User: The target is a universal stress protein from Sporosarcina. Where does this 87-residue minibinder sit on it?

Target: MKIAVAVDGSDNSLRATDYAIMLMQQFSGAKLELIHVVDFNKEDERLLKQSPNSLDKYQKKKLQSALKLVKDKGIVAEVTVLQGNPHQQIIKHVNNNEIDHLILSSRGLRLLKNLVMGSVSQKVIKHVNSSVTIIK

Starting binder: SRRRFIANLRADANVLRSLGYRPAARALERMIDALEQGGDPEEVVAVLAAEGVRVSVEVERRRRGDRIVIFEIDLGPVLARLRERAR

Computed backbone of the complex, before any changes:
């Protein structure tokens, strides 16, 4: 059983991480993966792309709270950083890497922006081969 | 596989129960029972919606035999109840 949670450093993604930890405890030998997508279409993130040390600092800052939560629970988690469009990268990664259950937060993931419009989140959910749980 | 989706649903039900979201956990456990008996889970969806859990069930994919079940869980009411009990 491999469980993945998408993290972006927000309080919403921390709630999703906490849920993913509780979920993985339901399975013997379950593995947890933290996924972060760097979207270089944003001005700040494009500047980070030009400096390897700045990108490393940025990634550590975005993952810091989730990694602390996982460490405090005594869990070893795999960390995956992807670059590009968040919904496309998450779909590709989930479908290519034997992920059984994907945990998302509704506010902390820009791939789910426009949930009110209803089309983008449905595309991610319909195209992943895993189960999906959304934490609000 | 159907067995894997049922195992995933049971894990979600156990987490909901541990969080004190008992009506949603019971509704999800009834969905699991229907699935194990070969029933249609869509009959339980209205009960889950009334308990504040939104569930989408997609048709089984032929290659993998998988059904995608999507939960939208609002932890705000649960966290508020837990804070009241700690007072």
């Amino acid at each position: 059983m491999k469980i993945a949670v998408a993290v972006d450093g927000s309080d919403n993604s921390l709630r999703a991480t906490d849920y993913a930890i509780m979920l993985m405890q339901q399975f013997s030998g379950a593995k947890l993966e933290l996924i972060h997508v760097v979207d270089f279409n944003k001005e700040d993130e494009r500047l980070l792309k030009q400096s390897p040390n700045s990108l490393d600092k940025y990634q550590k800052k975005k993952l810091q709270s989730a990694l602390k939560l996982v460490k405090d629970k005594g869990i070893v988690a795999e960390v995956t950083v992807l670059q590009g469009n968040p919904h496309q990268q998450i779909i590709k990664h989930v479908n290519n890497n034997e992920i059984d259950h994907l945990i998302l937060s509704s506010r902390g993931l820009r791939l789910l922006k426009n949930l009110v419009m209803g089309s983008v989140s449905q595309k991610v959910i319909k195209h992943v081969n895993s189960s999906v749980t959304i934490i609000k | 596989s159907r067995r894997r989706f049922i195992a995933n649903l049971r894990a979600d039900a156990n987490v909901l129960r541990s969080l004190g979201y008992r009506p949603a956990a019971r509704a999800l456990e009834r969905m699991i029972d229907a699935l194990e008996q070969g029933g249609d889970p869509e009959e339980v969806v209205a009960v889950l919606a009334a308990e504040g859990v939104r569930v989408s069930v997609e048709v089984e994919r032929r290659r993998r035999g998988d059904r995608i079940v999507i939960f939208e869980i609002d932890l705000g009411p649960v966290l508020a109840r837990l804070r009241e009990r700690a007072r």

Model: The binder's first helix lies against target Y19, M22, L23, Q26 and F27, while its second strand pairs with the target strand from V132 to K136. All structures and binding effects here are computed, not measured, and may be mistaken.

User: With that design as the baseline, what does L to V at position 19 of the binder do?

Model: Predicted binding is weaker. Binder L19, in the first helix, rests against target M22. The candidate has no reliable pose, but the shorter valine may fall short of that methionine.

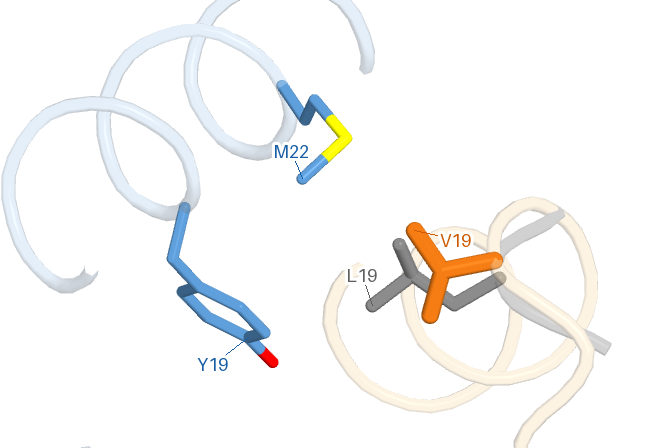
L to V at position 19, with the old side chain gray, the new one orange, and target Y19 and M22 blue. The close-ups each come from a single predicted structure, whose polar contacts are dashed; some don't hold up in repeat predictions, and the text doesn't count them.

User: And A to S at position 11?

Model: It makes a far poorer predicted binder. The alanine sits against target Q26 and F27, and the serine version cannot be placed with confidence. A hydroxyl may be costly to bury there.

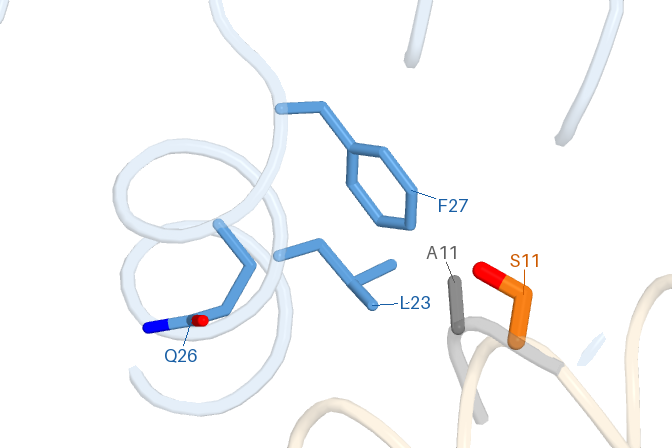
A to S at position 11, beside target L23, Q26 and F27.

User: What about V to M at position 15?

Model: Predicted binding weakens sharply. This helix valine nestles among target Y19, M22 and L23. Methionine may be too long for the space, though no dependable pose confirms that.

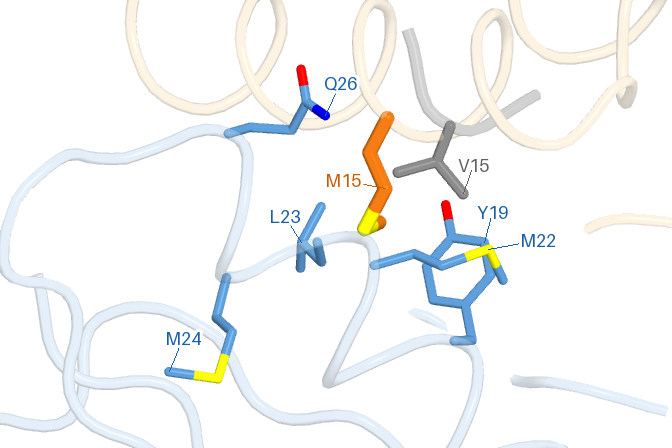
V to M at position 15, laid onto the earlier pose near target Y19, M22 and L23.

User: In the second strand, how does I to P at position 70 fare?

Model: The candidate is a poorer predicted binder, and its placement is uncertain. Binder I70 touches target I125 and I134. Proline lacks a backbone NH and restricts the chain, so it may distort the pairing strand.

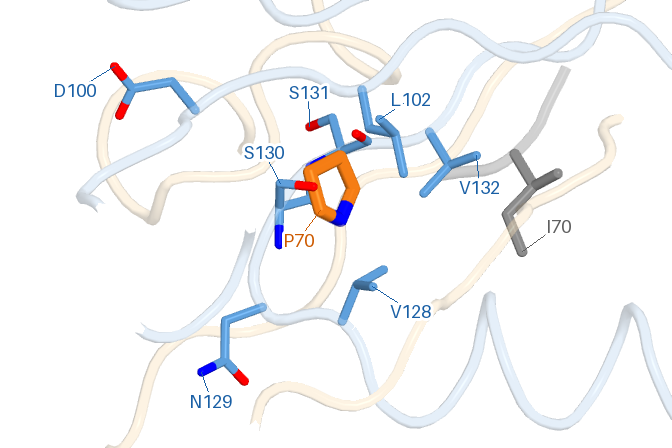
I to P at position 70, laid onto the earlier pose near target S130, S131 and V132.

User: What follows from D to Y at position 74?

Model: Predicted binding is about the same, so the baseline stays. The aspartate only grazes target K136, and tyrosine finds no lasting partner. The pose shifts, and binder I73 loses its packing against target Y19.

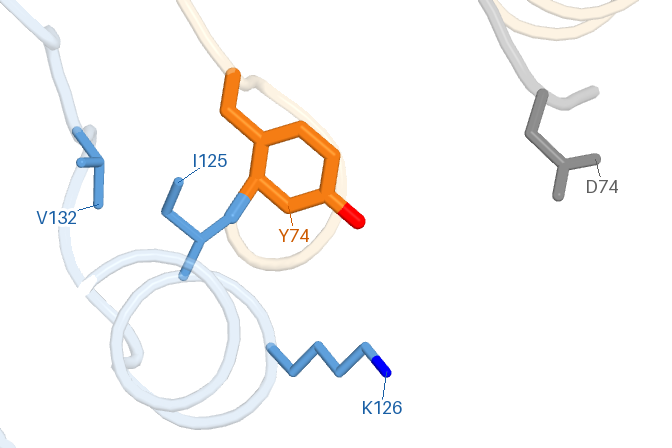
D to Y at position 74, with the old binder laid onto the new pose near target I125, K126 and V132.

User: Suppose the helix takes A to Q at position 7, A to G at 11, D to S at 12 and L to R at 19?

Model: Binding is predicted to be much weaker, with no trustworthy pose. In the baseline, A7 brushes target F27, D12 hydrogen-bonds to target Y19, and A11 and L19 supply packing. Glycine could loosen the helix, but no single change can be blamed.

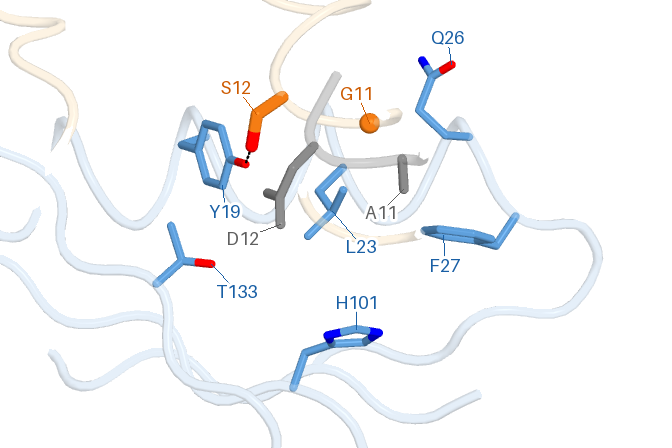
D to S at position 12 and A to G at 11, with target Y19, Q26 and F27.

User: How about I to V at position 68 with F to Y at 71?

Model: Predicted binding hardly moves, and neither change is kept. Position 68 trades packing on target I125 for faint contact with S130 through V132. Binder F71 makes backbone hydrogen bonds to target V132 and I134, whereas tyrosine only skims I134. The contacts don't explain why this costs so little.

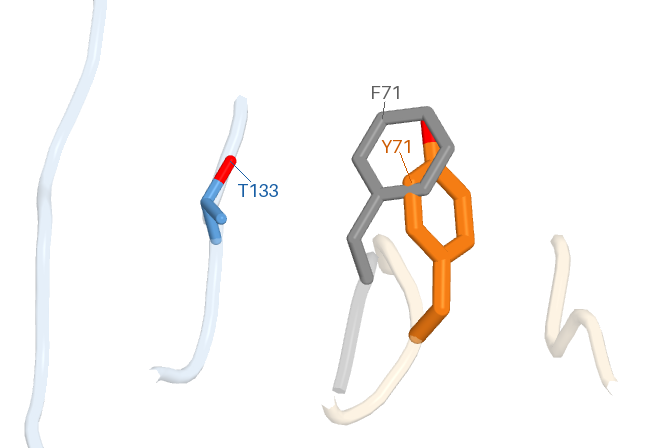
F to Y at position 71, beside target T133.

User: And F to W at position 71 alone?

Model: It is a comparable predicted binder and is not adopted. Tryptophan also replaces those backbone bonds with a light touch on target I134, suggesting some tolerance here.

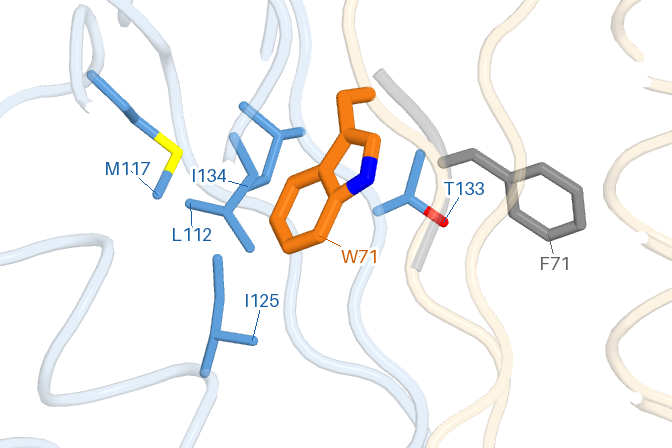
F to W at position 71, with target L112, T133 and I134.

User: What happens with N to D at position 8 and I to V at 70?

Model: Predicted binding is far weaker. Binder N8 lies against target H101 and hydrogen-bonds to S131, while binder I70 covers target I125 and I134. With no reliable new pose, the added charge and the smaller side chain both remain possible causes.

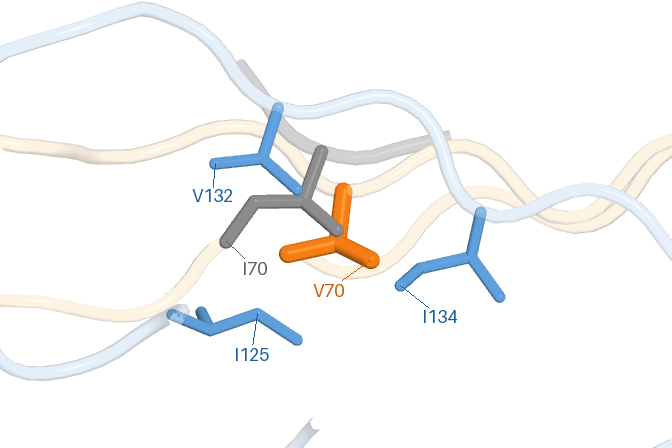
I to V at position 70, near target I125, V132 and I134.

User: What does D to H at position 12 do?

Model: Predicted binding is stronger, and this candidate becomes the baseline. Histidine keeps the hydrogen bond to target Y19, adds one to T133, and packs against Y19, L23 and T133. Its ring seems to bridge the target's helix and strand, offering both polar atoms and a flat packing surface.

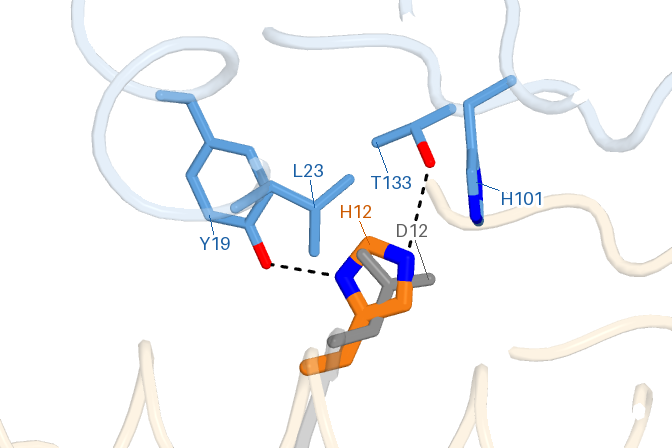
D to H at position 12, among target Y19, L23, H101 and T133.

User: From there, what of A to L at position 11, F to T at 71, L to I at 75 and G to Q at 76?

Model: Together they give a much poorer predicted binder that cannot be confidently placed. In the baseline, A11 meets target Q26 and F27, F71 and L75 pair with the target strand, and G76 grazes target R15 and K136. Leucine may crowd the alanine's site, but its effect isn't isolated.

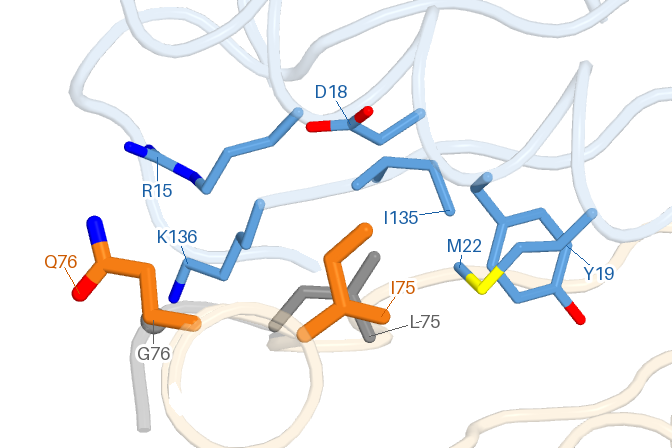
L to I at position 75 and G to Q at 76, near target R15, Y19, I135 and K136.

User: And V to S at position 15?

Model: Much weaker binding is predicted, with no settled pose. Serine probably cannot replace valine's nonpolar packing against target Y19, M22, L23 and Q26. Taken with methionine, this suggests that both size and hydrophobicity matter.

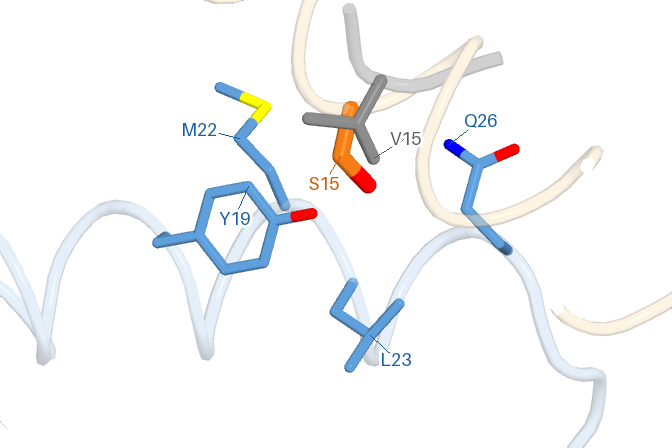
V to S at position 15, among target Y19, M22, L23 and Q26.

User: What about R to N at position 4, H to K at 12, R to D at 64 and I to F at 73?

Model: Predicted binding falls steeply. The changes put at risk R4's salt bridge to target D100, H12's hydrogen bonds, R64's contact with target N129, and I73's packing on target Y19 and I135. The new pose is too uncertain to show which matters.

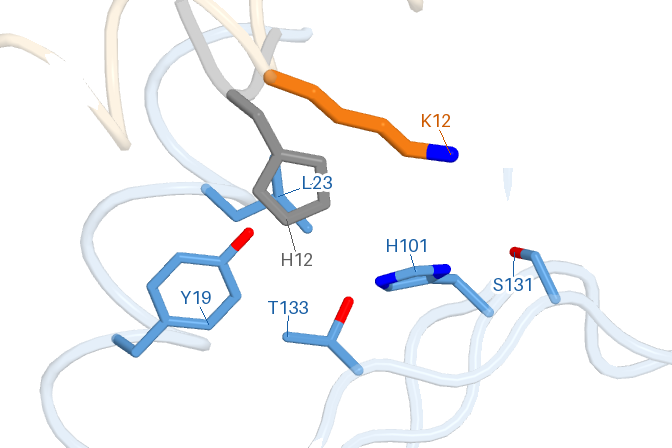
H to K at position 12, with target Y19, L23 and T133.

User: How does L to R at position 19 do with I to V at 68?

Model: The pair weakens predicted binding. Arginine keeps the contact with target M22 and gains a salt bridge to D18, but position 68 loses target S131. Binder L75 and L79 also stop packing on target Y19 and R15, respectively. These losses may outweigh the new salt bridge.

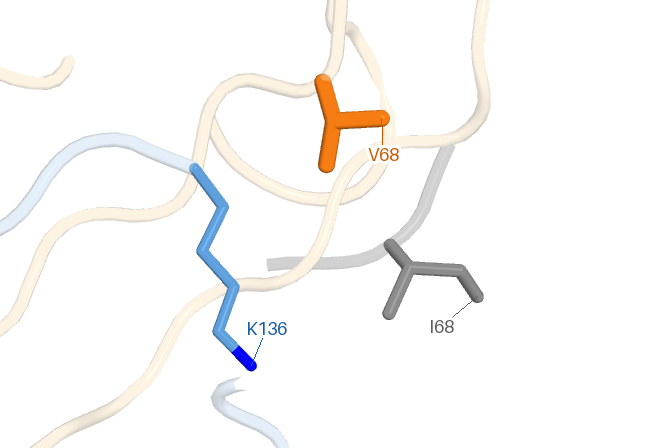
I to V at position 68, with the old binder laid onto the new pose and target K136 drawn.

User: And H to Q at position 12 with I to M at 73?

Model: This is a poorer predicted binder. Glutamine retains the hydrogen bonds to target Y19 and T133 and adds one to H101, but loses the packing on T133. Methionine packs much as isoleucine does, yet lacks the backbone bond to target I134. Either loss could be responsible.

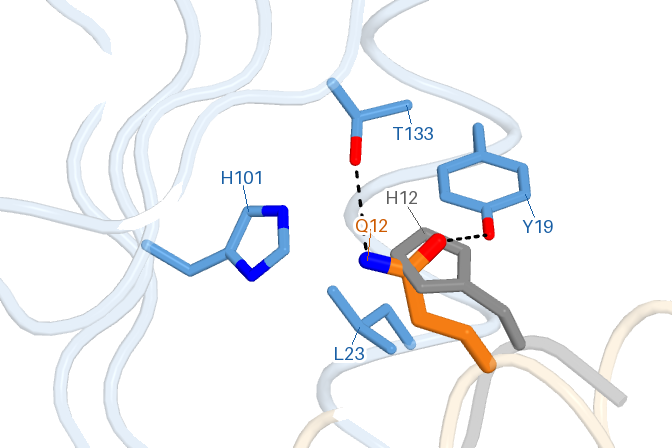
H to Q at position 12, among target Y19, L23, H101 and T133.

User: What comes of R to D at position 62 and L to V at 79?

Model: Predicted binding is essentially unchanged, and the baseline holds. Position 62, in the first strand, gives up only glancing contacts with target I125, K126 and V128. Position 79, in the last helix, loosens against target R15.

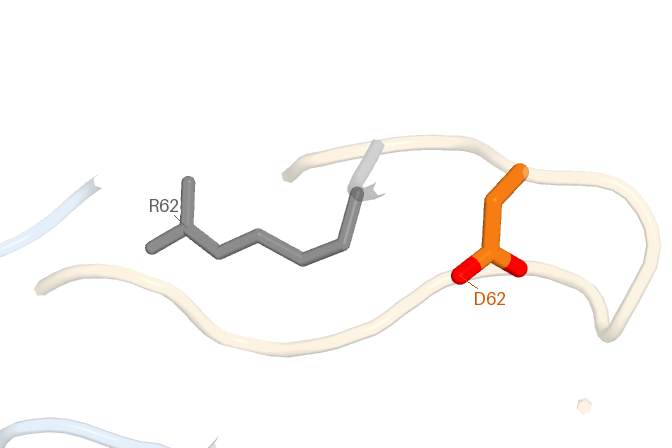
R to D at position 62, with the old binder laid onto the new pose and no target residue close enough to draw.

User: What if I to V at position 68 comes with L to E at 79?

Model: That yields a better predicted binder, and both changes enter the baseline. Glutamate still lies against target R15 and adds a salt bridge to it, while position 68 moves from target S131 to S130. The charge pairing is a plausible cause, though it is not tested alone.

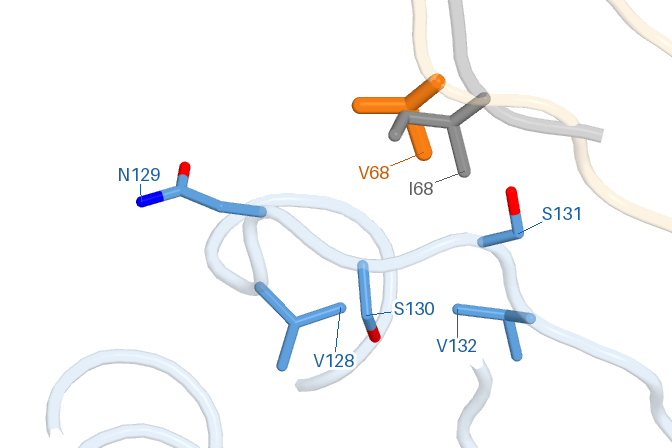
I to V at position 68, beside target V128 through V132.

User: How about E to Q at position 60 and F to I at 71?

Model: Predicted binding stays level, so neither is carried forward. Either residue at 60 just brushes target I125. Isoleucine keeps the backbone bonds but drops the ring's packing on target H101 and T133. New contacts from binder V69 to target S131 and binder I70 to target V132 may compensate.

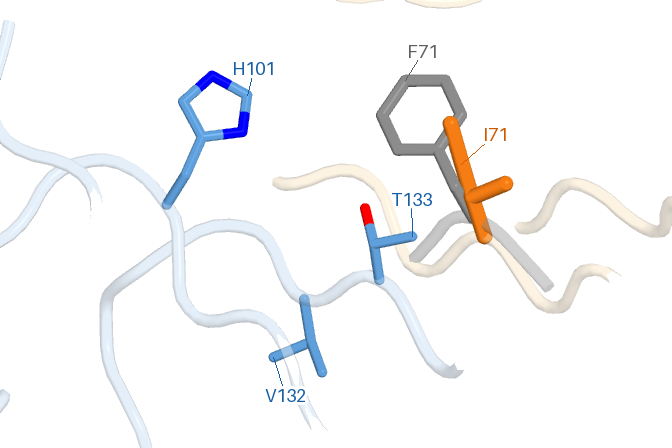
F to I at position 71, near target H101, V132 and T133.

User: And N to D at position 8, G to L at 52, S to E at 56 and F to I at 71?

Model: Stronger binding is predicted, and all four are kept. Binder D8 hydrogen-bonds to target H101 and S131, where the baseline's asparagine makes only faint contacts. Position 56, previously unengaged, forms a salt bridge with target R110 and packs on L112, and binder I70 and E72 gain contacts with that loop. Binder I71 preserves the strand pairing, and position 52 still has no steady partner. The credit cannot be divided, but aspartate at 8 is evidently acceptable in this setting.

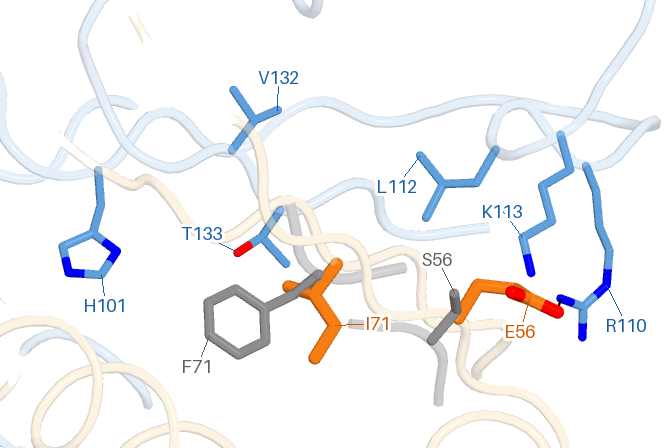
F to I at position 71 and S to E at 56, with target R110, L112, V132 and T133.

User: Which design comes out best overall?

Model: That candidate, a far better predicted binder than the start. It carries D8, H12, L52, E56, V68, I71 and E79, although the E79 salt bridge is not among the contacts in its confidently modelled interface.

Final binder: SRRRFIADLRAHANVLRSLGYRPAARALERMIDALEQGGDPEEVVAVLAAELVRVEVEVERRRRGDRVVIIEIDLGPVEARLRERAR

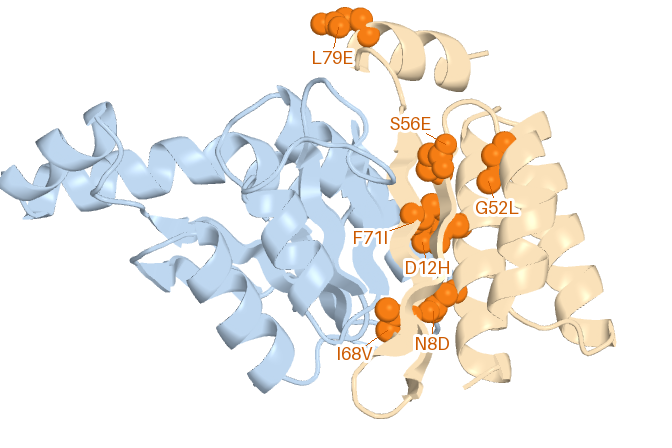
The final complex, with the target pale blue, the binder pale orange and side chains that differ from the start as orange spheres.

User: What does this target want from a binder?

Model: The predictions favor a closely fitted helix, with alanine at 11, valine at 15 and leucine at 19 against the target surface from Y19 to F27. At 12 they favor histidine, which both packs and hydrogen-bonds between target Y19 and T133.

They also favor a strand paired with target V132 through K136, keeping isoleucine at binder positions 70 and 73, while 71 accepts several bulky side chains. Around this core, the favored design pairs binder R4 with target D100, E56 with target R110, and D8 with target H101 and S131, though none is tested alone.

They argue against serine at 11 or 15, methionine at 15, a shorter side chain at 19, proline in the pairing strand, and gaining a polar contact at the expense of existing packing.